# Editing a minibinder against a fungal glycolipid transfer protein domain

The target was a glycolipid transfer protein domain-containing protein from Agaricomycetes.

Target sequence: MSAYTRAPQKVRARYDAAPEKSATLEQLVINEKGEKKRTATEGLLWLLRGLSFTCKALQSAQANPTEELSAAFSKAYEATLKKFHNFVVKGIFSVAMKACPYRADFYSKLASDPTGGPSVPADKLNEELNNWLSALDNIVRRLEKFYEEGGHNKGF

Starting binder sequence: SPASSFLIAFLKQIKKMGGKPTPETKRNFYKLARSSGDPEAIEIVEEFFKDDDPEEVEEFRKLVQ

Modelled complex:
């Protein structure tokens, strides 16, 4: 199980252990402050970094209708994850960019109905995607500010 | 490892997005997964490409062994 797929489990384990003191994600992070291992704090931080990357990439693709996903993801990587990665992980990202689908194929798949029904019209898909990205952006920015102001990202 | 964790997450994302990597890119993913030594990374690369051309799949599996 990768660190990215285990991050929600790490947050859930801390929450289950002290539910009365862990009413919010910020409180979960505060409750671990000063502990030897801040498992939920670290897990949530890496989840936030991944979500920030995805959010910025898709926002770029939405704002620039002719931009291919590899360009959008590359710009997002530079803005979010690259500074936290060593040269090996940066190399992995460069290889992975060769596997991005074409923009048209991605949006066609995103609009498709998995049950075989009609595809979502483009204007509705754009509206729903922008609403979802705006909500995600608000959550990510709130938690990133919380981490930075409280120094919770130090040492990670 | 952080490198294998990132590789695993990104391969899953590419697959969900409908990515269609070239044979050269697939070989590079197999090499990265093998060098990581992480059985989960190897499993995901194999699962990602299992329905490809049988000759290509066999070639990739030799790289993982």
């Amino acid at each position: 199980m990768s660190a990215y797929t285990r991050a929600p489990q790490k947050v859930r384990a801390r929450y289950d252990a002290a539910p009365e003191k862990s009413a919010t994600l910020e409180q979960l992070v505060i409750n671990e402050k000063g502990e030897k291992k801040r498992t939920a704090t670290e897990g949530l931080l890496w989840l936030l970094r991944g979500l920030s990357f995805t959010c910025k990439a898709l926002q770029s693709a939405q704002a620039n209708p002719t931009e291919e996903l590899s360009a959008a993801f590359s710009k997002a990587y530079e803005a979010t994850l690259k500074k936290f990665h060593n040269f090996v992980v940066k190399g992995i990202f460069s290889v992975a960019m060769k596997a991005c689908p074409y923009r048209a194929d991605f949006y066609s798949k995103l609009a498709s109905d998995p049950t075989g029904g009609p595809s979502v019209p483009a204007d509705k898909l754009n509206e729903e995607l922008n609403n979802w990205l705006s909500a995600l952006d608000n959550i990510v920015r709130r938690l990133e500010k919380f981490y930075e102001e409280g120094g919770h990202n130090k040492g990670f | 490892s952080p490198a294998s964790s990132f590789l695993i997450a990104f391969l899953k994302q590419i697959k969900k997005m409908g990515g269609k990597p070239t044979p050269e890119t697939k070989r590079n993913f197999y090499k990265l997964a093998r060098s990581s030594g992480d059985p989960e990374a190897i499993e995901i690369v194999e699962e990602f490409f299992k329905d490809d051309d049988p000759e290509e799949v066999e070639e990739f599996r030799k790289l993982v062994q």

Every structure and every change in binding described here was computed, and none was measured.

## The loop and the neighbouring helices

We began with p.Gly19Glu, in the loop after the binder's first helix, where the glycine only grazed the target's Ala99 and Pro101. Predicted binding was reduced. The variant could not be placed on the target with confidence, so its contacts cannot tell us why. Glycine allows backbone angles that other residues resist, and the loop may have needed that freedom. We kept the starting design.

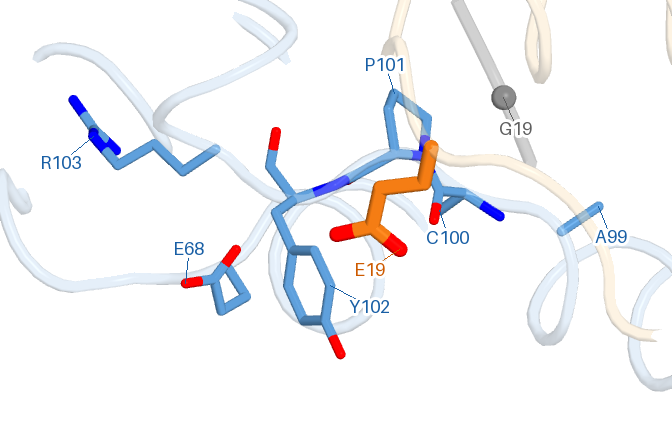
The p.Gly19Glu variant is laid onto the earlier pose near target Ala99, Cys100 and Pro101, with the old side chain gray, the new one orange and target residues blue. In every panel, a dashed line is a polar contact in that particular model; some don't hold up in repeat predictions, and the text doesn't count them.

The next step, p.Asn28Glu, was in the second helix, where the asparagine made only a glancing contact with target Val95. This variant was expected to be a much stronger binder. The glutamate lay against the target's Val95 and Lys98 and formed a salt bridge with the lysine. Its longer side chain probably served two purposes, offering carbon atoms to the valine and a negative charge to the lysine. This became the best design so far.

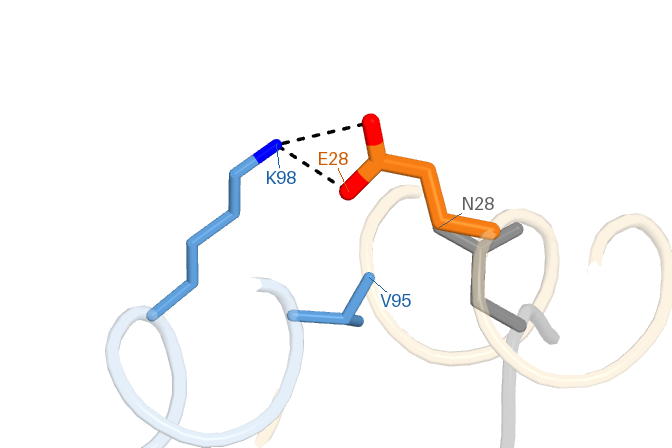
The edit p.Asn28Glu is shown with target Val95 and Lys98.

Over in the first helix, p.Leu7Phe replaced a leucine that rested on target Ile92. Predicted binding was reduced, and the edit was dropped. The ring reached the target's Val89 and Phe93 as well as Ile92, but binder Leu11 lost its contact with target Ala96. Perhaps the bulkier residue gained its new neighbours by nudging the helix out of place.

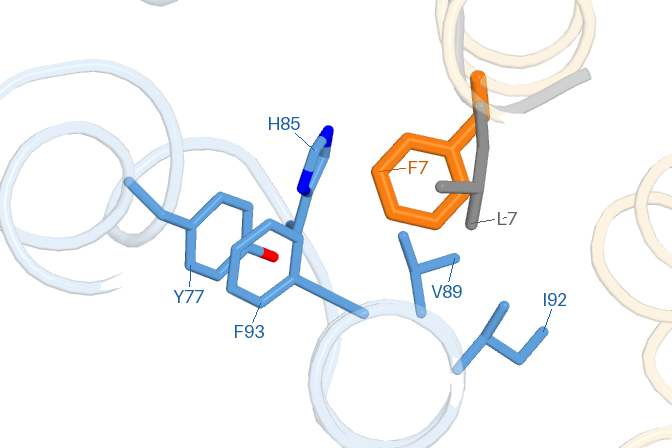
The edit p.Leu7Phe is shown with target Val89, Ile92 and Phe93.

Then came a pair, p.Gly18Ile and p.Glu47Trp. The loop glycine had brushed the target's Pro101 and Lys109, while the glutamate, in the third helix, had no lasting contact with the target. Together they were expected to give a far weaker binder. No reliable placement emerged, and we cannot divide the blame. A branched residue might have strained the loop, or the tryptophan might have disturbed the binder's own fold. Neither edit was kept.

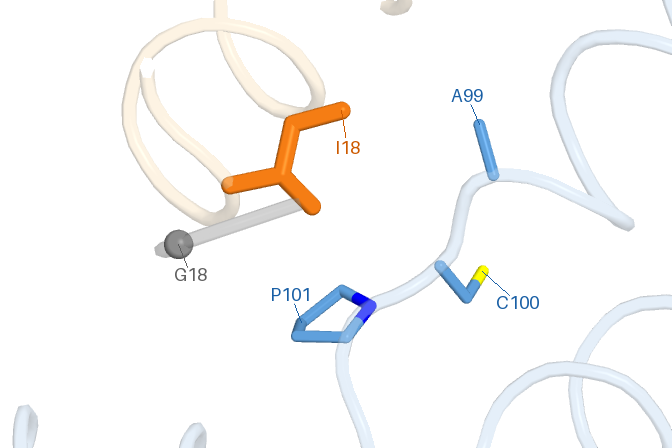
The edit p.Gly18Ile is shown near target Ala99, Cys100 and Pro101.

## The face of the second helix

The following step combined p.Phe29Ala and p.Leu32Asp. Binder Phe29 had covered the target's Ile92, Val95 and Ala96, and binder Leu32 had sat against Gly91 and Ile92. Predicted binding fell sharply, so the pair was discarded. The alanine only skimmed Ile92 and Val95, the aspartate only skimmed Val95, and binder Glu28 no longer lay snugly against Val95 and Lys98. Both edits withdrew hydrophobic surface from a nonpolar stretch of target helix, and one put a charge beside it. Either could account for the loss.

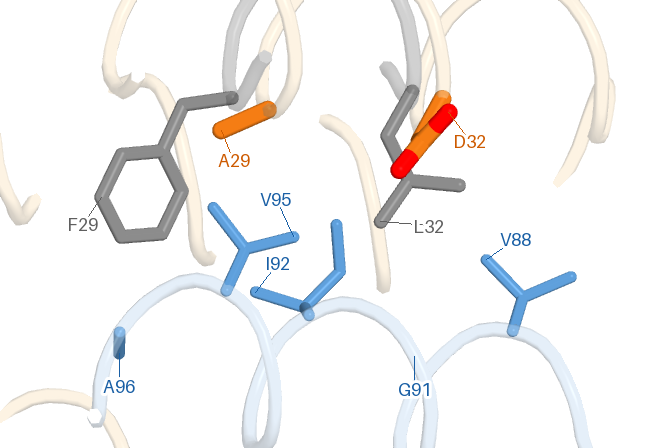
The edits p.Phe29Ala and p.Leu32Asp are shown with target Gly91, Ile92, Val95 and Ala96.

With p.Glu28Lys, we reversed the charge of the residue that touched target Val95 and paired with Lys98. The variant was expected to be a weaker binder. The new lysine sat close to the target's lysine, with repulsion in place of a salt bridge. Taken with the asparagine we started from, this suggested that the position favored a negative charge, and that length alone was not enough. Glu28 stayed.

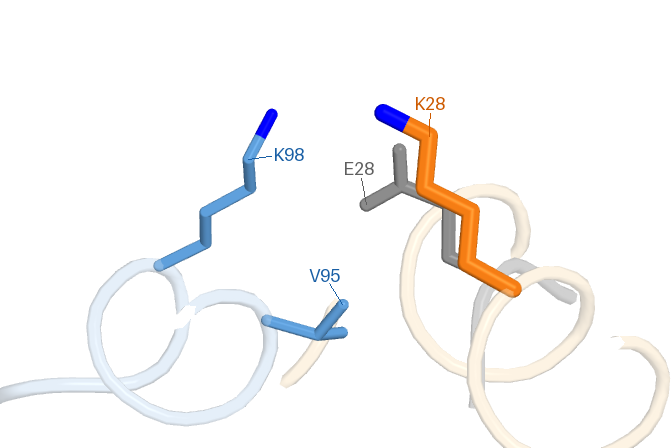
The edit p.Glu28Lys is shown with target Val95 and Lys98.

Further along that helix, p.Ser36Trp enlarged a small residue that touched target Val88. Predicted binding was greatly reduced. The tryptophan spread over the target's Val88, Val89 and Ile92, and binder Leu7 picked up Val89 and Phe93, yet binder Glu28 lost its close fit against Lys98. One reading is that the large ring acted as a wedge and shifted the helix. The extra hydrophobic contact did not make up for it, and we retained the serine.

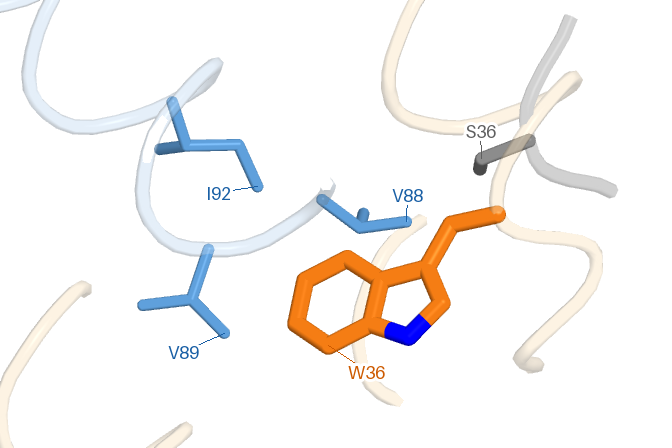
The edit p.Ser36Trp is shown with target Val88, Val89 and Ile92.

## Around target Trp46 and Val95

Back in the first helix, p.Phe6Gln changed a ring that lay against the target's Gly50, Phe53 and Leu81. Predicted binding improved. The glutamine kept the contact with Leu81, settled against Trp46, and made hydrogen bonds to the backbone of Trp46 and to His85. Elsewhere, binder Leu7 gained target Phe93 and binder Phe10 gained Ala96, while binder Ala3 lost Trp46 and Leu11 lost Ala96.

The likely lesson was that this nonpolar-looking site also held polar partners, which an amide could satisfy and a phenyl ring could not. We carried Gln6 forward alongside Glu28.

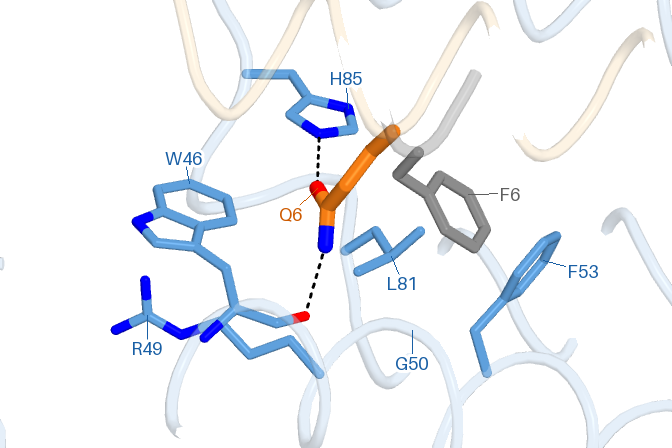
The edit p.Phe6Gln is shown with target Trp46, Gly50, Phe53, Leu81 and His85.

The next edit, p.Phe29Leu, trimmed the binder's ring over target Ile92, Val95 and Ala96. A weaker binder was expected, and the phenylalanine stayed. Leucine still met Val95 and Ala96 but no longer reached Ile92. In addition, binder Glu28 lost its close fit with target Lys98, and binder Leu32 came away from Gly91. As the earlier alanine had also hinted, this position seemed to need a broad side chain to seat the second helix.

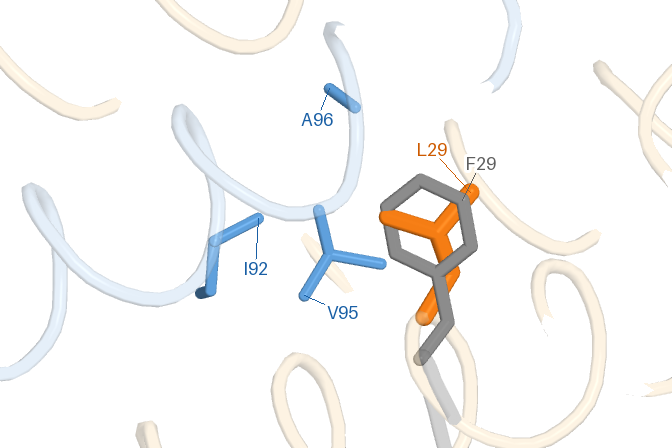
The edit p.Phe29Leu is shown with target Ile92, Val95 and Ala96.

We then tried p.Gln6Glu together with p.Thr25Val. The glutamine had touched target Leu81 and Trp46, with hydrogen bonds to the Trp46 backbone and His85. The threonine, in the second helix, had been in slight contact with Val95 and Lys98. Predicted binding was reduced.

The valine rested against Lys98. The glutamate still touched Trp46 and bonded to His85, but lost Leu81 and the backbone hydrogen bond. A charged carboxylate cannot donate a hydrogen bond as an amide can, which would explain the result, although the valine's share is unknown. Both edits were set aside.

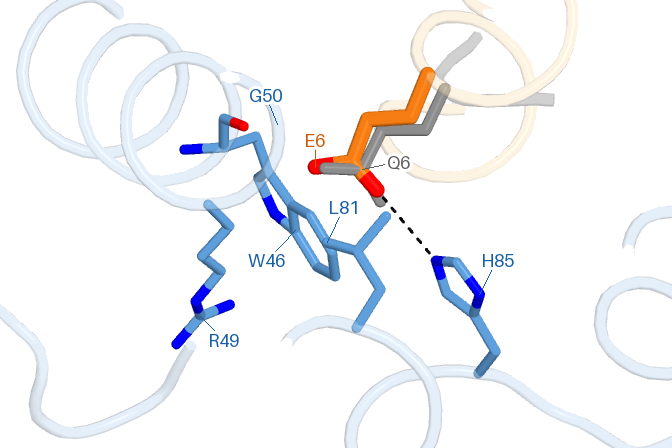
The edit p.Gln6Glu is shown with target Trp46, Leu81 and His85.

## Along the first helix and its surroundings

The edit p.Phe10Tyr added a hydroxyl to a binder ring surrounded by the target's Phe53, Phe73, Phe93, Ala96 and Met97. This variant was expected to bind more weakly. The tyrosine had the same neighbours, so its own contacts did not explain the change. Binder Ala3 gained target Trp46 and Leu7 gained Val89, while Glu28 loosened against Lys98. Burying a hydroxyl in such an oily pocket may have been costly. We kept Phe10.

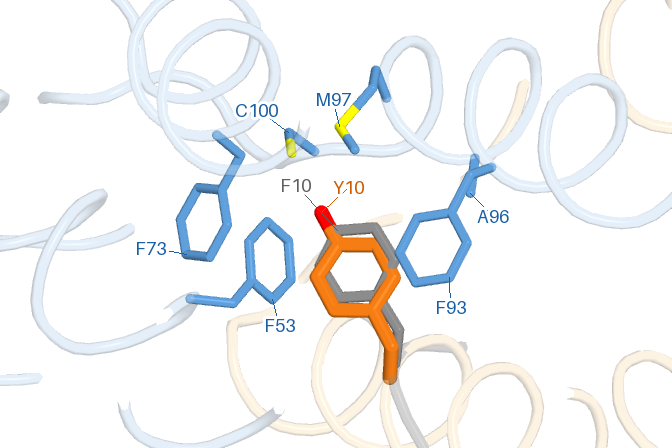
The edit p.Phe10Tyr is shown with target Phe53, Phe73, Phe93, Ala96 and Met97.

Next, p.Ser4Tyr and p.Met17Tyr changed both ends of the first helix. The serine had no consistent partner on the target, and the methionine touched Phe73, Pro101 and Phe106. The result was expected to be a stronger binder.

Binder Tyr4 now lay on target Val89. Binder Tyr17 kept Phe106 and exchanged its other partners for Lys109 and Leu110, and binder Phe29 extended to Ala99. Tyrosine can suit the rim of an interface, because its ring covers nonpolar surface while its hydroxyl can remain in water. We cannot say which edit mattered more, and both joined the best design so far.

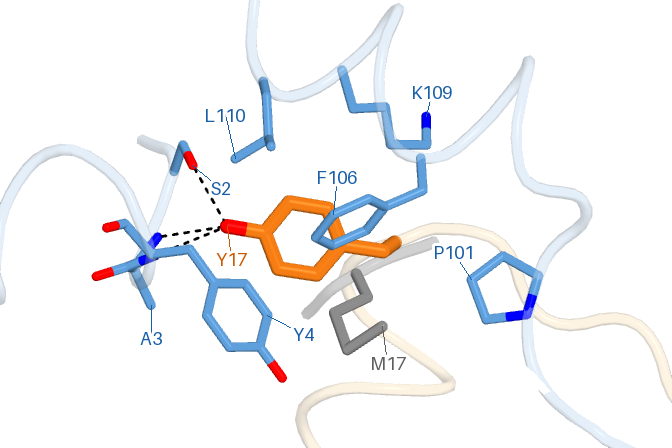
The edit p.Met17Tyr is shown with target Pro101, Phe106, Lys109 and Leu110.

In the second helix, p.Ser35Lys replaced a serine that made no regular contact with the target. Predicted binding was essentially unchanged. The lysine found no partner either, presumably because this position faced solvent, and the edit was not adopted.

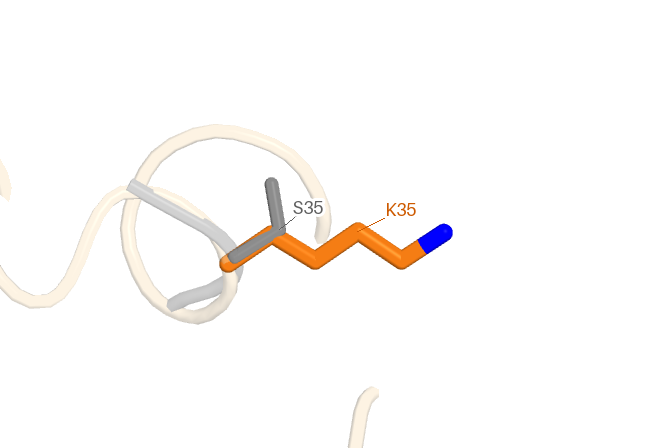
The edit p.Ser35Lys is shown, with no target residue close enough to be drawn.

We returned to the first helix with p.Phe10Leu and p.Gln13Ala. The phenylalanine had filled the pocket of target Phe53, Phe73, Phe93, Ala96 and Met97, whereas the glutamine had no stable target contact. The pair reduced predicted binding and was dropped. Leucine reached only Phe93 and Met97, and the alanine stayed clear of the target. Binder Ile14 also lost Cys100, and Phe29 lost Ala99. An underfilled pocket was the more plausible cause, though an effect of the alanine cannot be excluded.

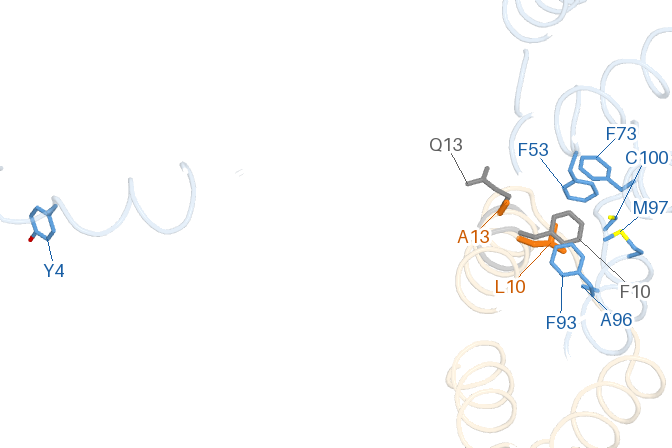
The edits p.Phe10Leu and p.Gln13Ala are shown with target Phe53, Phe73, Phe93, Ala96 and Met97.

The edit p.Phe10Pro replaced that same pocket-filling ring, this time alone. The variant was expected to be a much weaker binder. Proline made only faint contact with the target's Tyr4 and Phe53. The start of the helix also rearranged: binder Ala3 lost target His85 and Val89, binder Tyr4 gained Val88 and Ile92, and binder Leu7 gained Val89. Further along, Ile14 lost Cys100. Proline lacks the backbone NH that a helix relies on, so it probably distorted the helix as well as emptying the pocket. Phe10 remained.

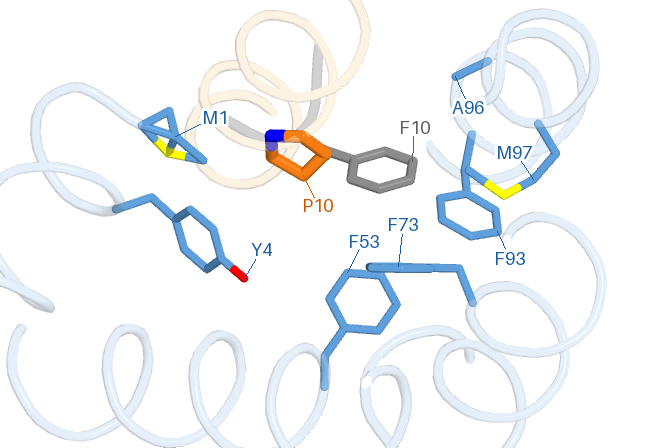
The edit p.Phe10Pro is shown with target Tyr4, Phe53, Phe73, Phe93, Ala96 and Met97.

In the adjoining loop, p.Lys20Arg changed a binder lysine that just brushed target Ala99. Predicted binding stayed about the same. Arginine kept both the charge and that light contact, so the target had little to distinguish between them. We left the lysine in place.

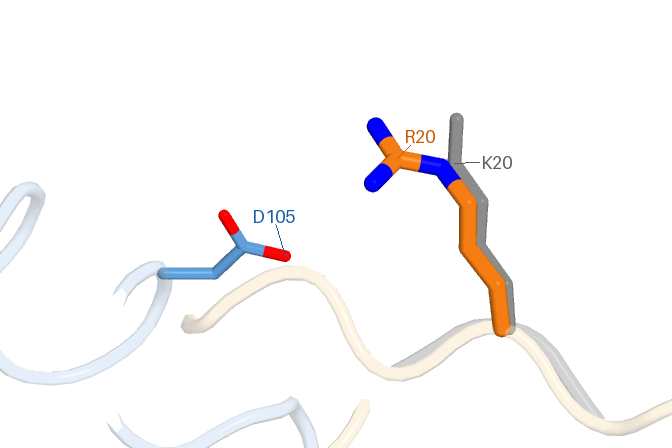
The edit p.Lys20Arg is shown near target Asp105.

Near the binder's N-terminus, p.Ala3Pro altered a residue resting on target His85 and Val89. The variant was expected to bind about as well as the best design so far. Proline kept those partners and added Trp46. It was probably tolerated here because the first turn of a helix does not need its backbone NH groups for helical hydrogen bonds. With no clear gain, the edit was not kept.

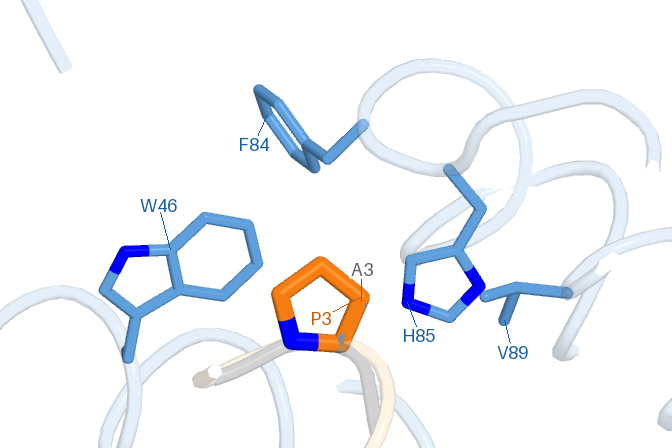
The edit p.Ala3Pro is shown with target Trp46, His85 and Val89.

## What the target wants from a binder

The best design overall carried p.Ser4Tyr, p.Phe6Gln, p.Met17Tyr and p.Asn28Glu. It was expected to be a far stronger binder than the starting design, and its interface was predicted with confidence.

Final binder sequence: SPAYSQLIAFLKQIKKYGGKPTPETKREFYKLARSSGDPEAIEIVEEFFKDDDPEEVEEFRKLVQ

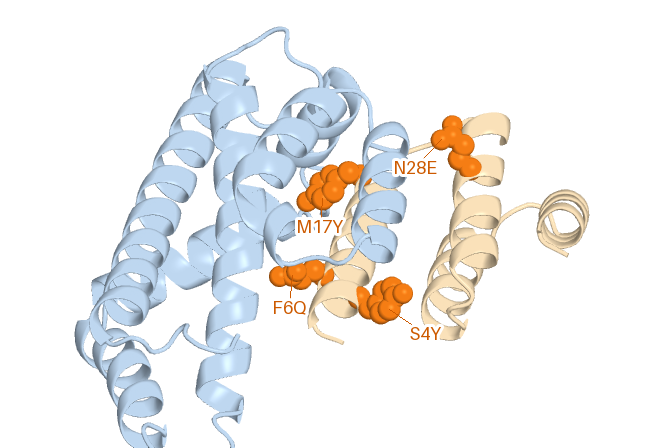
The final complex is shown with the target pale blue, the binder pale orange and the side chains that differ from the start as orange spheres.

The predictions favored a hydrophobic centre. Binder position 10 did best as phenylalanine, filling the pocket of target Phe53, Phe73, Phe93, Ala96 and Met97, with Leu7 and Ile14 on either side. On the second helix, binder Phe29 and Leu32 covered the target's surface from Gly91 to Ala99, and the small Ser36 sat beside Val88.

Around that centre, they favored well-matched polar groups: an amide at binder position 6 for the target's Trp46 backbone and His85, and a negative charge at position 28 for Lys98. Tyrosines at binder positions 4 and 17, tested only together, covered target Val89 and the patch of Phe106, Lys109 and Leu110. The edits at positions 3, 20 and 35 made little difference.

The predictions argued against large rings at binder positions 7 and 36, smaller residues at 10 and 29, a hydroxyl or proline at 10, and a positive charge facing target Lys98. With less certainty, they also argued against a charge at 6 or 32 and against replacing the loop glycines. Added contacts alone did not assure better predicted binding, and this target seemed to favor side chains that fitted without unsettling their neighbours.